Mutating a nanobody against a bacterial toxin

The target is a bacterial toxin with this sequence: MNTLPDTHVREASGCPSPVTIWQTLLTRLLDQHYGLTLNDTPFADERVIEQHIEAGISLCDAVNFLVEKYALVRTDQPGFSACTRSPLINSIDILRARRVTGLMTRDNYRTVNNITLGKHPEAK

The starting nanobody, numbered sequentially along its chain, is: EVQLVESGGGLVQPGGSLTLSCAASGFTGGFYYMAWYRQAPGKKRELVAGIINERRINYADSVKGRFTISRDNAKNSVYLQMNSLRAEDTAVYYCAADRSPDKPLLNDFYWGQGTLVTVSS

Predicted starting complex, target first:
Amino acid sequence: MNTLPDTHVREASGCPSPVTIWQTLLTRLLDQHYGLTLNDTPFADERVIEQHIEAGISLCDAVNFLVEKYALVRTDQPGFSACTRSPLINSIDILRARRVTGLMTRDNYRTVNNITLGKHPEAK
Amino acid sequence: EVQLVESGGGLVQPGGSLTLSCAASGFTGGFYYMAWYRQAPGKKRELVAGIINERRINYADSVKGRFTISRDNAKNSVYLQMNSLRAEDTAVYYCAADRSPDKPLLNDFYWGQGTLVTVSS
């Protein structure tokens, strides 16, 4: 019944929910590095995202699992030699995605950092 | 239960063409990923081509420009158009699929039983 996008309202403290953080960053990372949308992956289902967060899986590891399983190829650095460039993403890719999506502000920096590293949000 | 059934394999001369088809049965939901793999005698199974929805994800270098993967999501089916066939394309071709998203950390692909393609004079 909830037809309004009330997830933004429920984030009145200025920090999105852990699921919203994952959705935002996965959308950016998949598009930027592999030319995919969230709906092209199992992460289209919020329950899959919740399971990863509950299991303490880092965002970087979650993406790299998809990369290895589906043999994804990077689309964002075509000029580099394949023998010197891994198809995997790294922590720098995560930080860049956080910057461009507004997830490195004073109000959200620590929480987003913990969620992307697979730490329980209440621990920090 | 989900089953994948390949068809379209056979004997063809070098330079010829074949179209492989793979249909999923036993489930009416969509799959996120579908692919073709192949295995020649005495060799490891290798990826030929993969597709997510209508987006062609990858091709093995040895088949680029000659093979085209496509799918019909309404029929849960994937196809492999193979042109300019060579003797080294001789293999059993397997359809693989991954279902939306009940086991993201532990899932193996669903696999078909395979269809033999022989490229011979």
């Amino acid at each position: 019944m909830n037809t309004l996008p009330d997830t933004h309202v429920r984030e009145a403290s200025g920090c999105p929910s852990p699921v919203t953080i994952w959705q935002t960053l996965l959308t950016r990372l998949l598009d930027q590095h592999y030319g995919l949308t969230l709906n092209d992956t199992p992460f289209a289902d919020e329950r899959v995202i919740e399971q990863h967060i509950e299991a303490g899986i880092s965002l970087c590891d979650a993406v790299n699992f998809l990369v290895e399983k589906y043999a994804l190829v990077r689309t964002d650095q075509p000029g580099f030699s394949a023998c010197t460039r891994s198809p995997l993403i790294n922590s720098i890719d995560i930080l860049r995605a956080r910057r461009v999506t507004g997830l490195m502000t004073r109000d959200n920096y620590r929480t987003v950092n913990n969620i992307t590293l697979g730490k329980h949000p209440e621990a920090k | 239960e989900v089953q994948l059934v390949e068809s379209g394999g056979g004997l063809v001369q070098p330079g010829g063409s074949l179209t492989l088809s793979c249909a999923a049965s036993g489930f009416t939901g969509g799959f996120y990923y579908m692919a073709w793999y192949r295995q020649a005698p005495g060799k490891k199974r290798e990826l030929v081509a993969g597709i997510i929805n209508e987006r062609r994800i990858n091709y093995a270098d040895s088949v680029k420009g000659r093979f085209t993967i496509s799918r019909d999501n309404a029929k849960n089916s994937v196809y492999l158009q193979m042109n300019s066939l060579r003797a080294e394309d001789t293999a059993v071709y397997y359809c693989a699929a991954d279902r939306s998203p009940d086991k993201p950390l532990l899932n193996d692909f669903y696999w078909g039983q395979g269809t033999l393609v022989t490229v011979s004079s």

All structures and changes in binding described here are computed predictions, untested by experiment.

The first trial changes Leu105 to His in the nanobody's CDR3 loop, where the leucine rests against the target's His52 and Ile57. Predicted binding is probably weaker, so the starting design remains the running best. The histidine only grazes the target's Gln51, which suggests that a polar ring is a poor substitute for leucine on this partly hydrophobic patch.

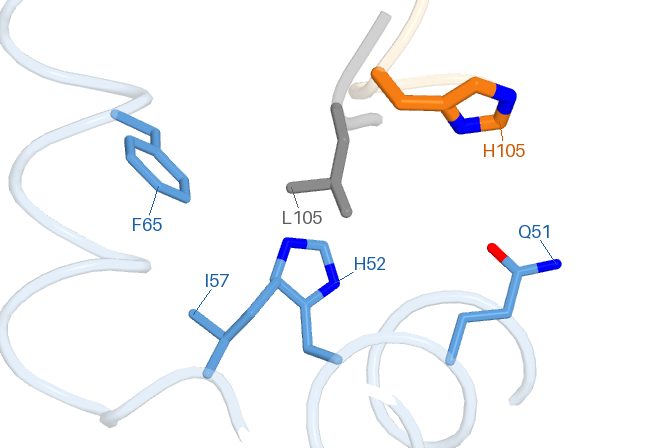
Leu105 to His, with the old side chain in gray, the new one in orange, and target residues Gln51, His52, Ile57 and Phe65 in blue. The close-ups each come from a single predicted structure, whose polar contacts are dashed; the text goes by what most predictions agree on, which may be fewer bonds.

Trial 2 makes two CDR3 mutations, Pro101 to Arg and Leu105 to Trp. The proline lies against the target's Pro42 and Val48, and the leucine against its His52 and Ile57. Predicted binding is stronger, and both mutations enter the running best. The tryptophan keeps the leucine's partners and adds the target's Phe65, while the arginine only brushes its Pro42 and Lys69. The backbone of the nanobody's Asp108 also gains a hydrogen bond to that lysine. A larger ring covering more hydrophobic surface is a plausible explanation, although neither mutation is tested alone.

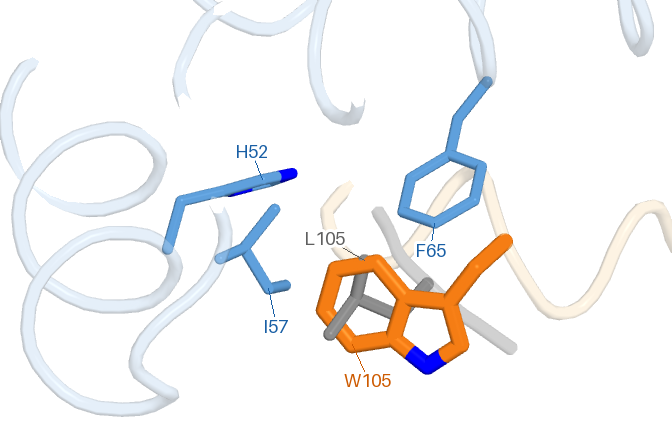
Leu105 to Trp, with target residues His52, Ile57 and Phe65.

Trial 3 changes Tyr32 to Pro in CDR1, replacing a ring that touches the target's Thr41 and Pro42. Predicted binding is about the same, and the running best keeps its tyrosine. Proline reaches the same target residues, so this contact does not seem to require an aromatic side chain.

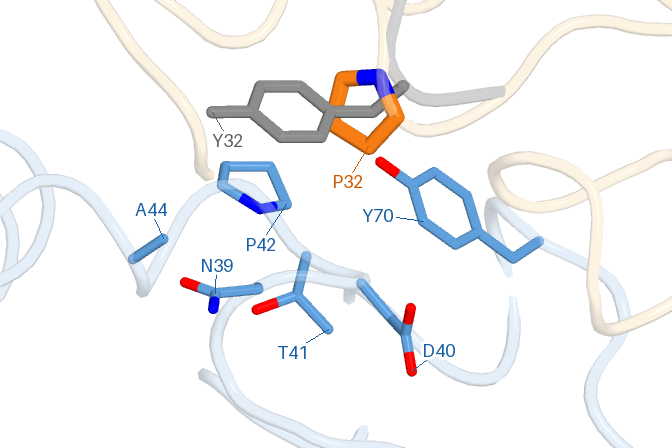
Tyr32 to Pro, with target residues including Thr41 and Pro42.

Trial 4 changes Asp102 to His in CDR3, where the aspartate sits against the target's Val48. The result is weaker predicted binding, and the mutation is dropped. Histidine makes only glancing contact with the target's Val48 and Gln51. The nanobody's Asn107 and Asp108 lose their contacts with the target's Lys69, though its Leu106 gains a backbone bond there. The bulkier ring may change how the loop settles.

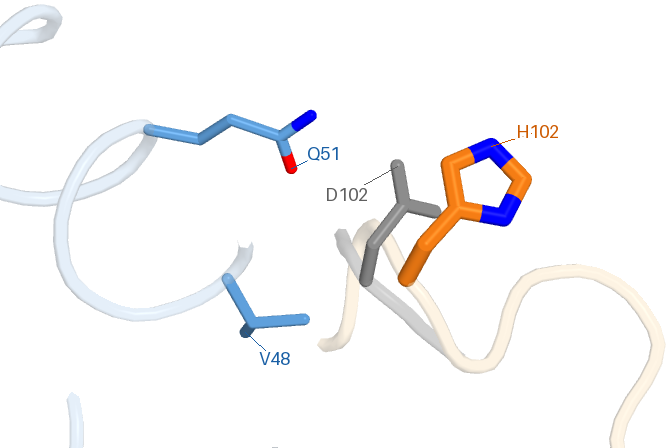
Asp102 to His, with target residues Val48 and Gln51.

In trial 5 the mutation is Asn58 to Leu in CDR2. The asparagine forms hydrogen bonds to the target's backbone at Tyr70 and Ala71. Predicted binding becomes much weaker, so asparagine stays. Leucine scarcely meets the target's Tyr70 and Leu72. It is close to asparagine in size, but its side chain cannot form hydrogen bonds, which points to the lost amide as the cause.

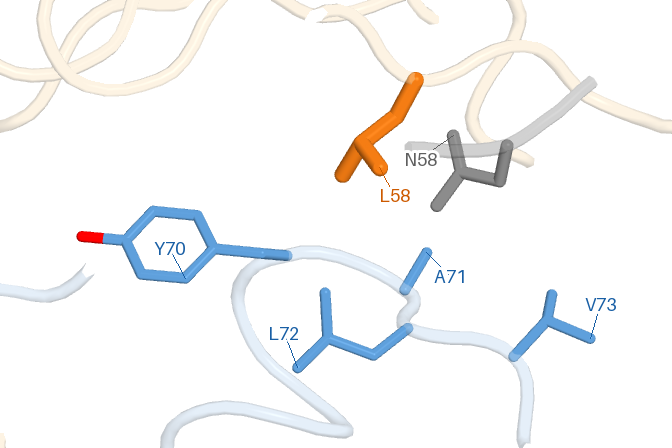
Asn58 to Leu, with target residues Tyr70, Ala71, Leu72 and Val73.

Trial 6 changes Pro104 to Arg in CDR3, where the proline nestles against the target's His52, Phe65 and Leu66. Binding is predicted to be weaker, and proline is retained. The arginine lies against the target's Gln51 instead, and the nanobody shifts its position. A long, charged side chain probably fits this largely hydrophobic spot less well than a compact ring that also stiffens the loop.

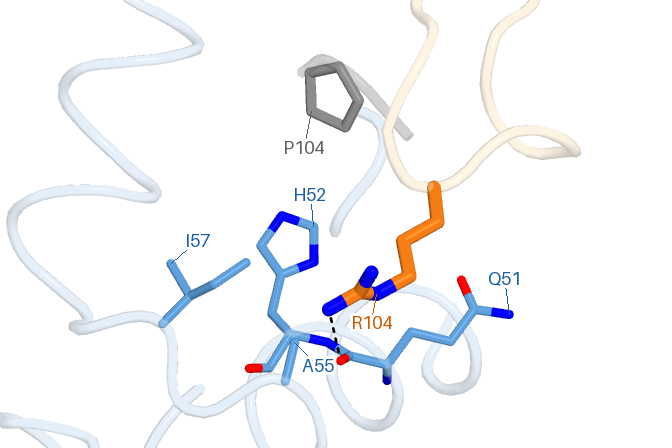
Pro104 to Arg, with the earlier nanobody laid onto the new pose beside target residues Gln51, His52, Ala55 and Ile57.

Trial 7 changes Arg99 to Gly, removing a CDR3 side chain that only skims the target's Lys69. Predicted binding is stronger, and Gly99 joins the running best. The glycine has no lasting contact with the target, but its neighbor Asp98 now packs against that lysine, and the nanobody's Pro104 trades the target's Phe65 and Leu66 for Val48. Removing a positive charge near the lysine may help, or glycine's flexibility may let the loop seat better.

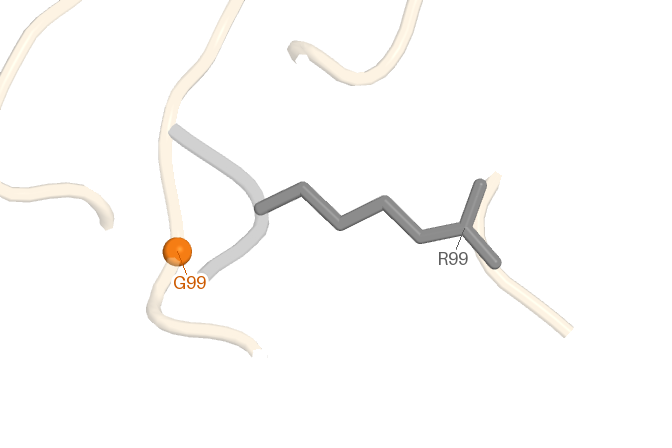
Arg99 to Gly, with the earlier nanobody laid onto the new pose and no target residue near enough to draw.

Trial 8 changes Tyr33 to Arg in CDR1, where the tyrosine leans on the target's Tyr70. Much weaker predicted binding follows, and the mutation is discarded. The variant cannot be placed on the target with confidence, so its contacts are unknown. Exchanging an aromatic partner for a flexible, charged one is a possible cause.

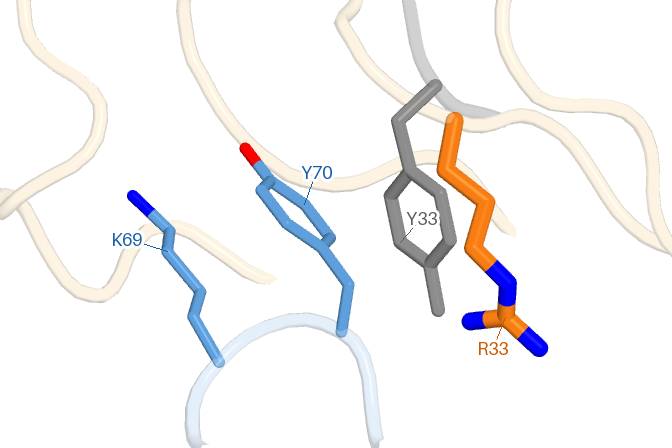
Tyr33 to Arg, with target residues Lys69 and Tyr70.

Trial 9 changes Tyr33 to Leu, at the same contact with the target's Tyr70. Predicted binding is again much weaker, and tyrosine stays. Leucine still touches that target ring, but the nanobody's Asp98 stops packing on the target's Lys69, and its Asp108 loses a backbone bond there. Since neither arginine nor leucine substitutes, the position seems to need tyrosine's broad, flat shape more than hydrophobicity alone.

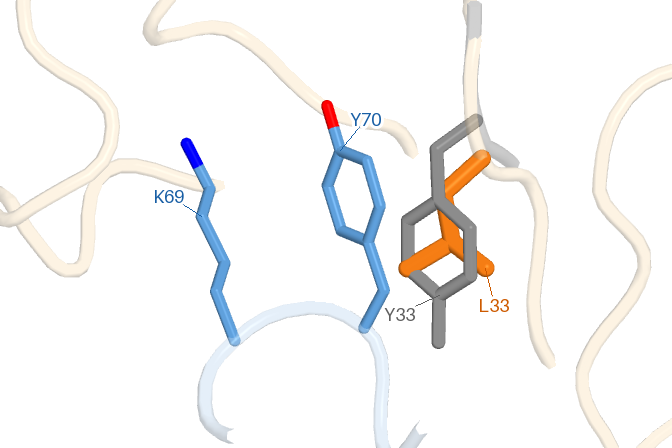
Tyr33 to Leu, with target residues Lys69 and Tyr70.

Trial 10 changes Asp108 to Glu in CDR3. The aspartate bonds to the target's Lys69 through its backbone. This gives stronger predicted binding, and Glu108 is carried forward. Glutamate keeps the same hydrogen bond and the same charge on a slightly longer side chain, and the contacts do not explain the gain.

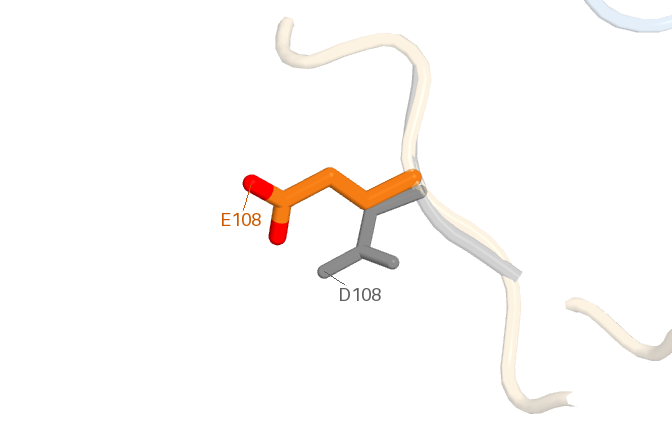
Asp108 to Glu, with no target residue near enough to draw.

Trial 11 combines Tyr32 to Glu in CDR1 with Arg56 to Asn in CDR2. In the running best, the tyrosine touches the target's Asp40, Thr41, Pro42 and Tyr70, while the arginine bonds to the backbone of its Tyr34 and lies along its Leu36. Predicted binding is far weaker, and neither mutation is kept. The glutamate touches only the target's Asp40 and Thr41. The asparagine retains the backbone bond, adds another to the target's Val73 and meets its Leu72. Farther away, the nanobody's Trp105 loses the target's His52, Ala55 and Ile57. Repulsion between the glutamate and the target's Asp40 could be responsible, but the two mutations cannot be separated.

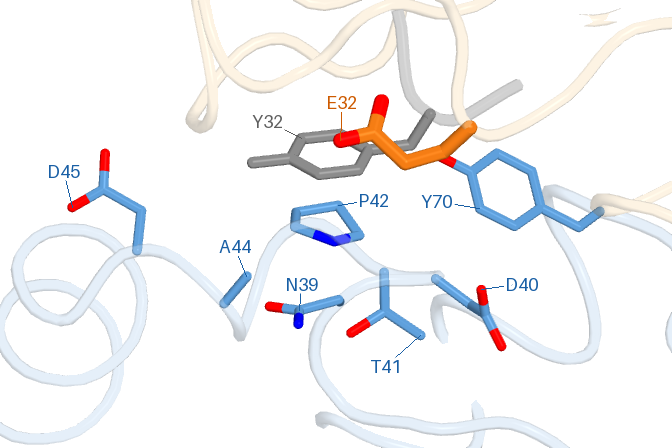
Tyr32 to Glu, with target residues including Asp40, Thr41, Pro42 and Tyr70.

Trial 12 changes Asp98 to Asn in CDR3. The aspartate sits against the target's Lys69 and Tyr70, forming a salt bridge with the first and a hydrogen bond with the second. Binding is predicted to be much weaker, so aspartate remains. No reliable bound arrangement emerges for this variant. Because asparagine has nearly the same shape without the charge, the salt bridge is probably central to the interface.

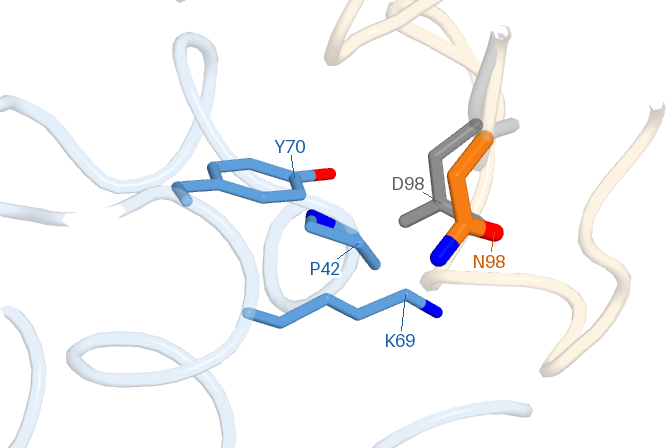
Asp98 to Asn, with the variant laid onto the earlier design's pose beside target residues Pro42, Lys69 and Tyr70.

Trial 13 pairs Tyr32 to Val with Asn53 to Arg. The tyrosine covers the target's Asp40, Thr41, Pro42 and Tyr70, and the asparagine, in CDR2, forms a hydrogen bond to that same aspartate. Predicted binding is weaker, leaving the running best unchanged. Valine keeps only the target's Thr41 and Tyr70. Arginine brushes the target's Asn39 and makes no salt bridge to its Asp40, despite the opposite charge. The lost hydrogen bond, the reduced packing or both may account for the result.

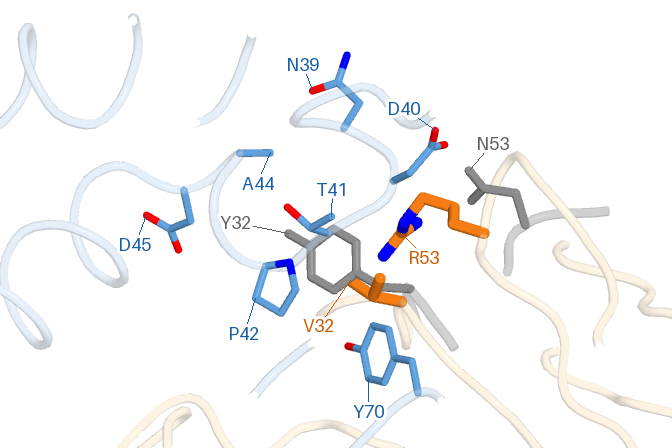
Tyr32 to Val and Asn53 to Arg, with target residues including Asn39, Asp40, Thr41 and Tyr70.

Trial 14 pairs Tyr32 to Asn with Asn107 to Pro. The tyrosine has the same partners as before, and Asn107, in CDR3, lightly touches the target's Lys69. Predicted binding hardly changes, and the pair is not adopted. The new asparagine packs against the target's Asp40, Thr41 and Pro42, with hydrogen bonds to its Asp40 backbone and its Tyr70. The proline stays at the edge of the interface. New polar bonds may make up for the missing tyrosine ring.

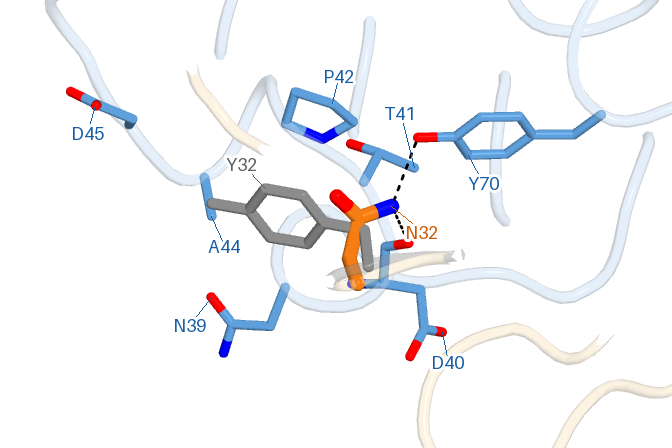
Tyr32 to Asn, with target residues including Asp40, Thr41, Pro42 and Tyr70.

Trial 15 repeats Asn58 to Leu on the current running best, where the asparagine bonds to the backbone of the target's Ala71. Once more predicted binding is much weaker, and the mutation is dropped. Leucine now rests on the target's Leu72, while the nanobody's Trp105 loses the target's Ala55 and Ile57. Hydrophobic contact apparently cannot replace the backbone hydrogen bond.

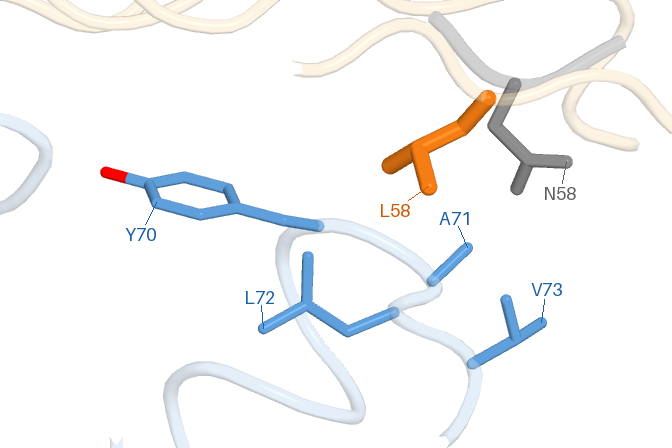
Asn58 to Leu, beside target residues Tyr70, Ala71, Leu72 and Val73.

Trial 16 changes Arg55 to Leu in CDR2, where the arginine forms a salt bridge with the target's Asp40. Predicted binding stays about level, and the running best keeps arginine. Leucine makes no persistent contact with the target, so this salt bridge seems to contribute little. That can happen when the attraction between two charges only just repays the cost of removing their surrounding water.

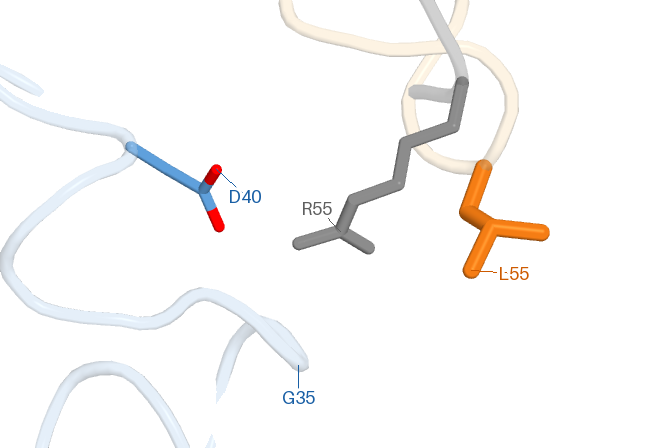
Arg55 to Leu, with target residues Gly35 and Asp40.

Trial 17 combines Asn53 to Tyr with Pro104 to Leu. The asparagine bonds to the target's Asp40, and the proline lies against its Val48, Gln51 and His52. Predicted binding is much weaker, and both mutations are set aside. The tyrosine finds no stable partner. The leucine reaches the target's Pro42, Phe43, His52 and Leu66 and makes a backbone bond to that histidine, but the nanobody shifts and its Ile52 leaves the target's Leu36 and Tyr70. The new CDR3 contacts may come at the expense of the fit of CDR2, though either mutation could be the cause.

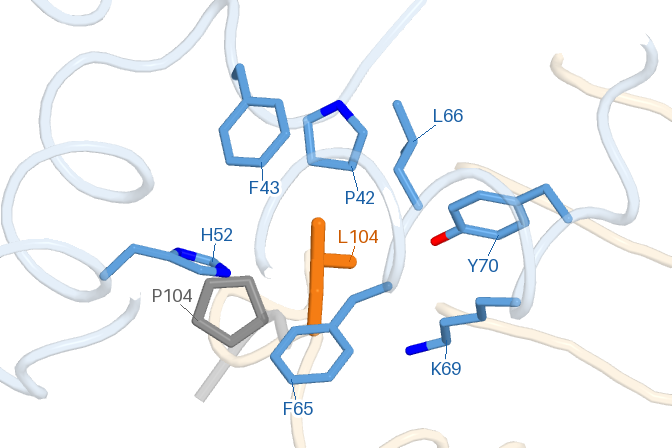
Pro104 to Leu, with target residues including Pro42, Phe43, His52 and Leu66.

Trial 18 changes Asp102 to Tyr, at a CDR3 position that now only grazes the target's Gln51. The variant has far weaker predicted binding, so aspartate stays. Tyrosine lies against the target's Arg47 and Gln51, while the nanobody's Asp98 loses its packing on the target's Lys69. As with histidine here, adding a ring or removing the negative charge may disturb how the loop holds that lysine.

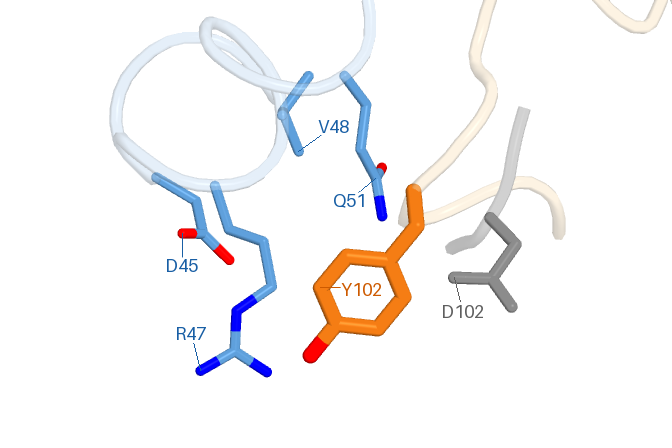
Asp102 to Tyr, with target residues Asp45, Arg47, Val48 and Gln51.

The best design overall carries Arg99 to Gly, Pro101 to Arg, Leu105 to Trp and Asp108 to Glu, all in CDR3. Its predicted binding is much stronger than that of the starting nanobody, and its interface is modelled with moderate confidence.

Its sequence is: EVQLVESGGGLVQPGGSLTLSCAASGFTGGFYYMAWYRQAPGKKRELVAGIINERRINYADSVKGRFTISRDNAKNSVYLQMNSLRAEDTAVYYCAADGSRDKPWLNEFYWGQGTLVTVSS

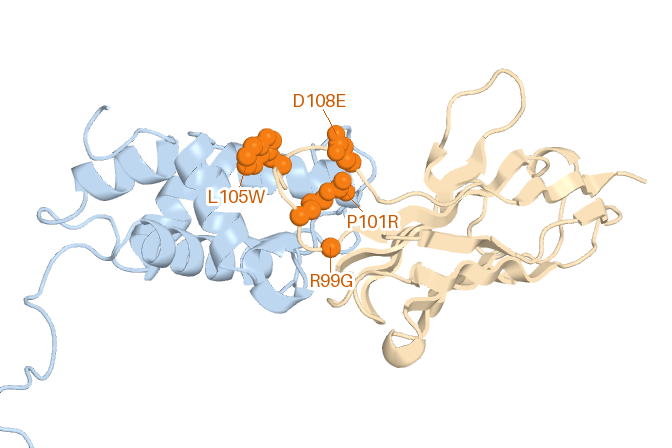
The whole final complex, with the target in pale blue, the nanobody in pale orange and the side chains that differ from the start as orange spheres.

The predictions favor a binder built around the target's Lys69 and Tyr70. On the nanobody, that means a negative charge at position 98, a tyrosine ring at 33, and an amide at 58 that can bond to the nearby target backbone. In the best design, Phe109 and the backbones of Leu106 and Glu108 also engage the target's lysine. Glycine is favored over arginine at nanobody position 99, and glutamate over aspartate at 108. The nanobody's Arg101 has no demonstrated benefit of its own, since it arrives together with Trp105 and puts a like charge near the target's Lys69.

The predictions also favor a large hydrophobic side chain at nanobody position 105, covering the target's His52, Ala55, Ile57 and Phe65, with a compact proline beside it at 104. Near the target's Asp40, the nanobody's Asn53 looks worth keeping, although it is only ever changed alongside another residue. Its Arg55 appears dispensable, and its position 32 tolerates proline or, in a paired change, asparagine.

The changes to avoid in the nanobody are neutralizing Asp98, removing the ring at 33, losing the hydrogen bond at 58, placing rings at 102 or arginine at 104, and possibly putting an acid at 32. In these predictions, new contacts at one position are often not enough when the hold on Lys69, Tyr70 or the hydrophobic patch of the target loosens.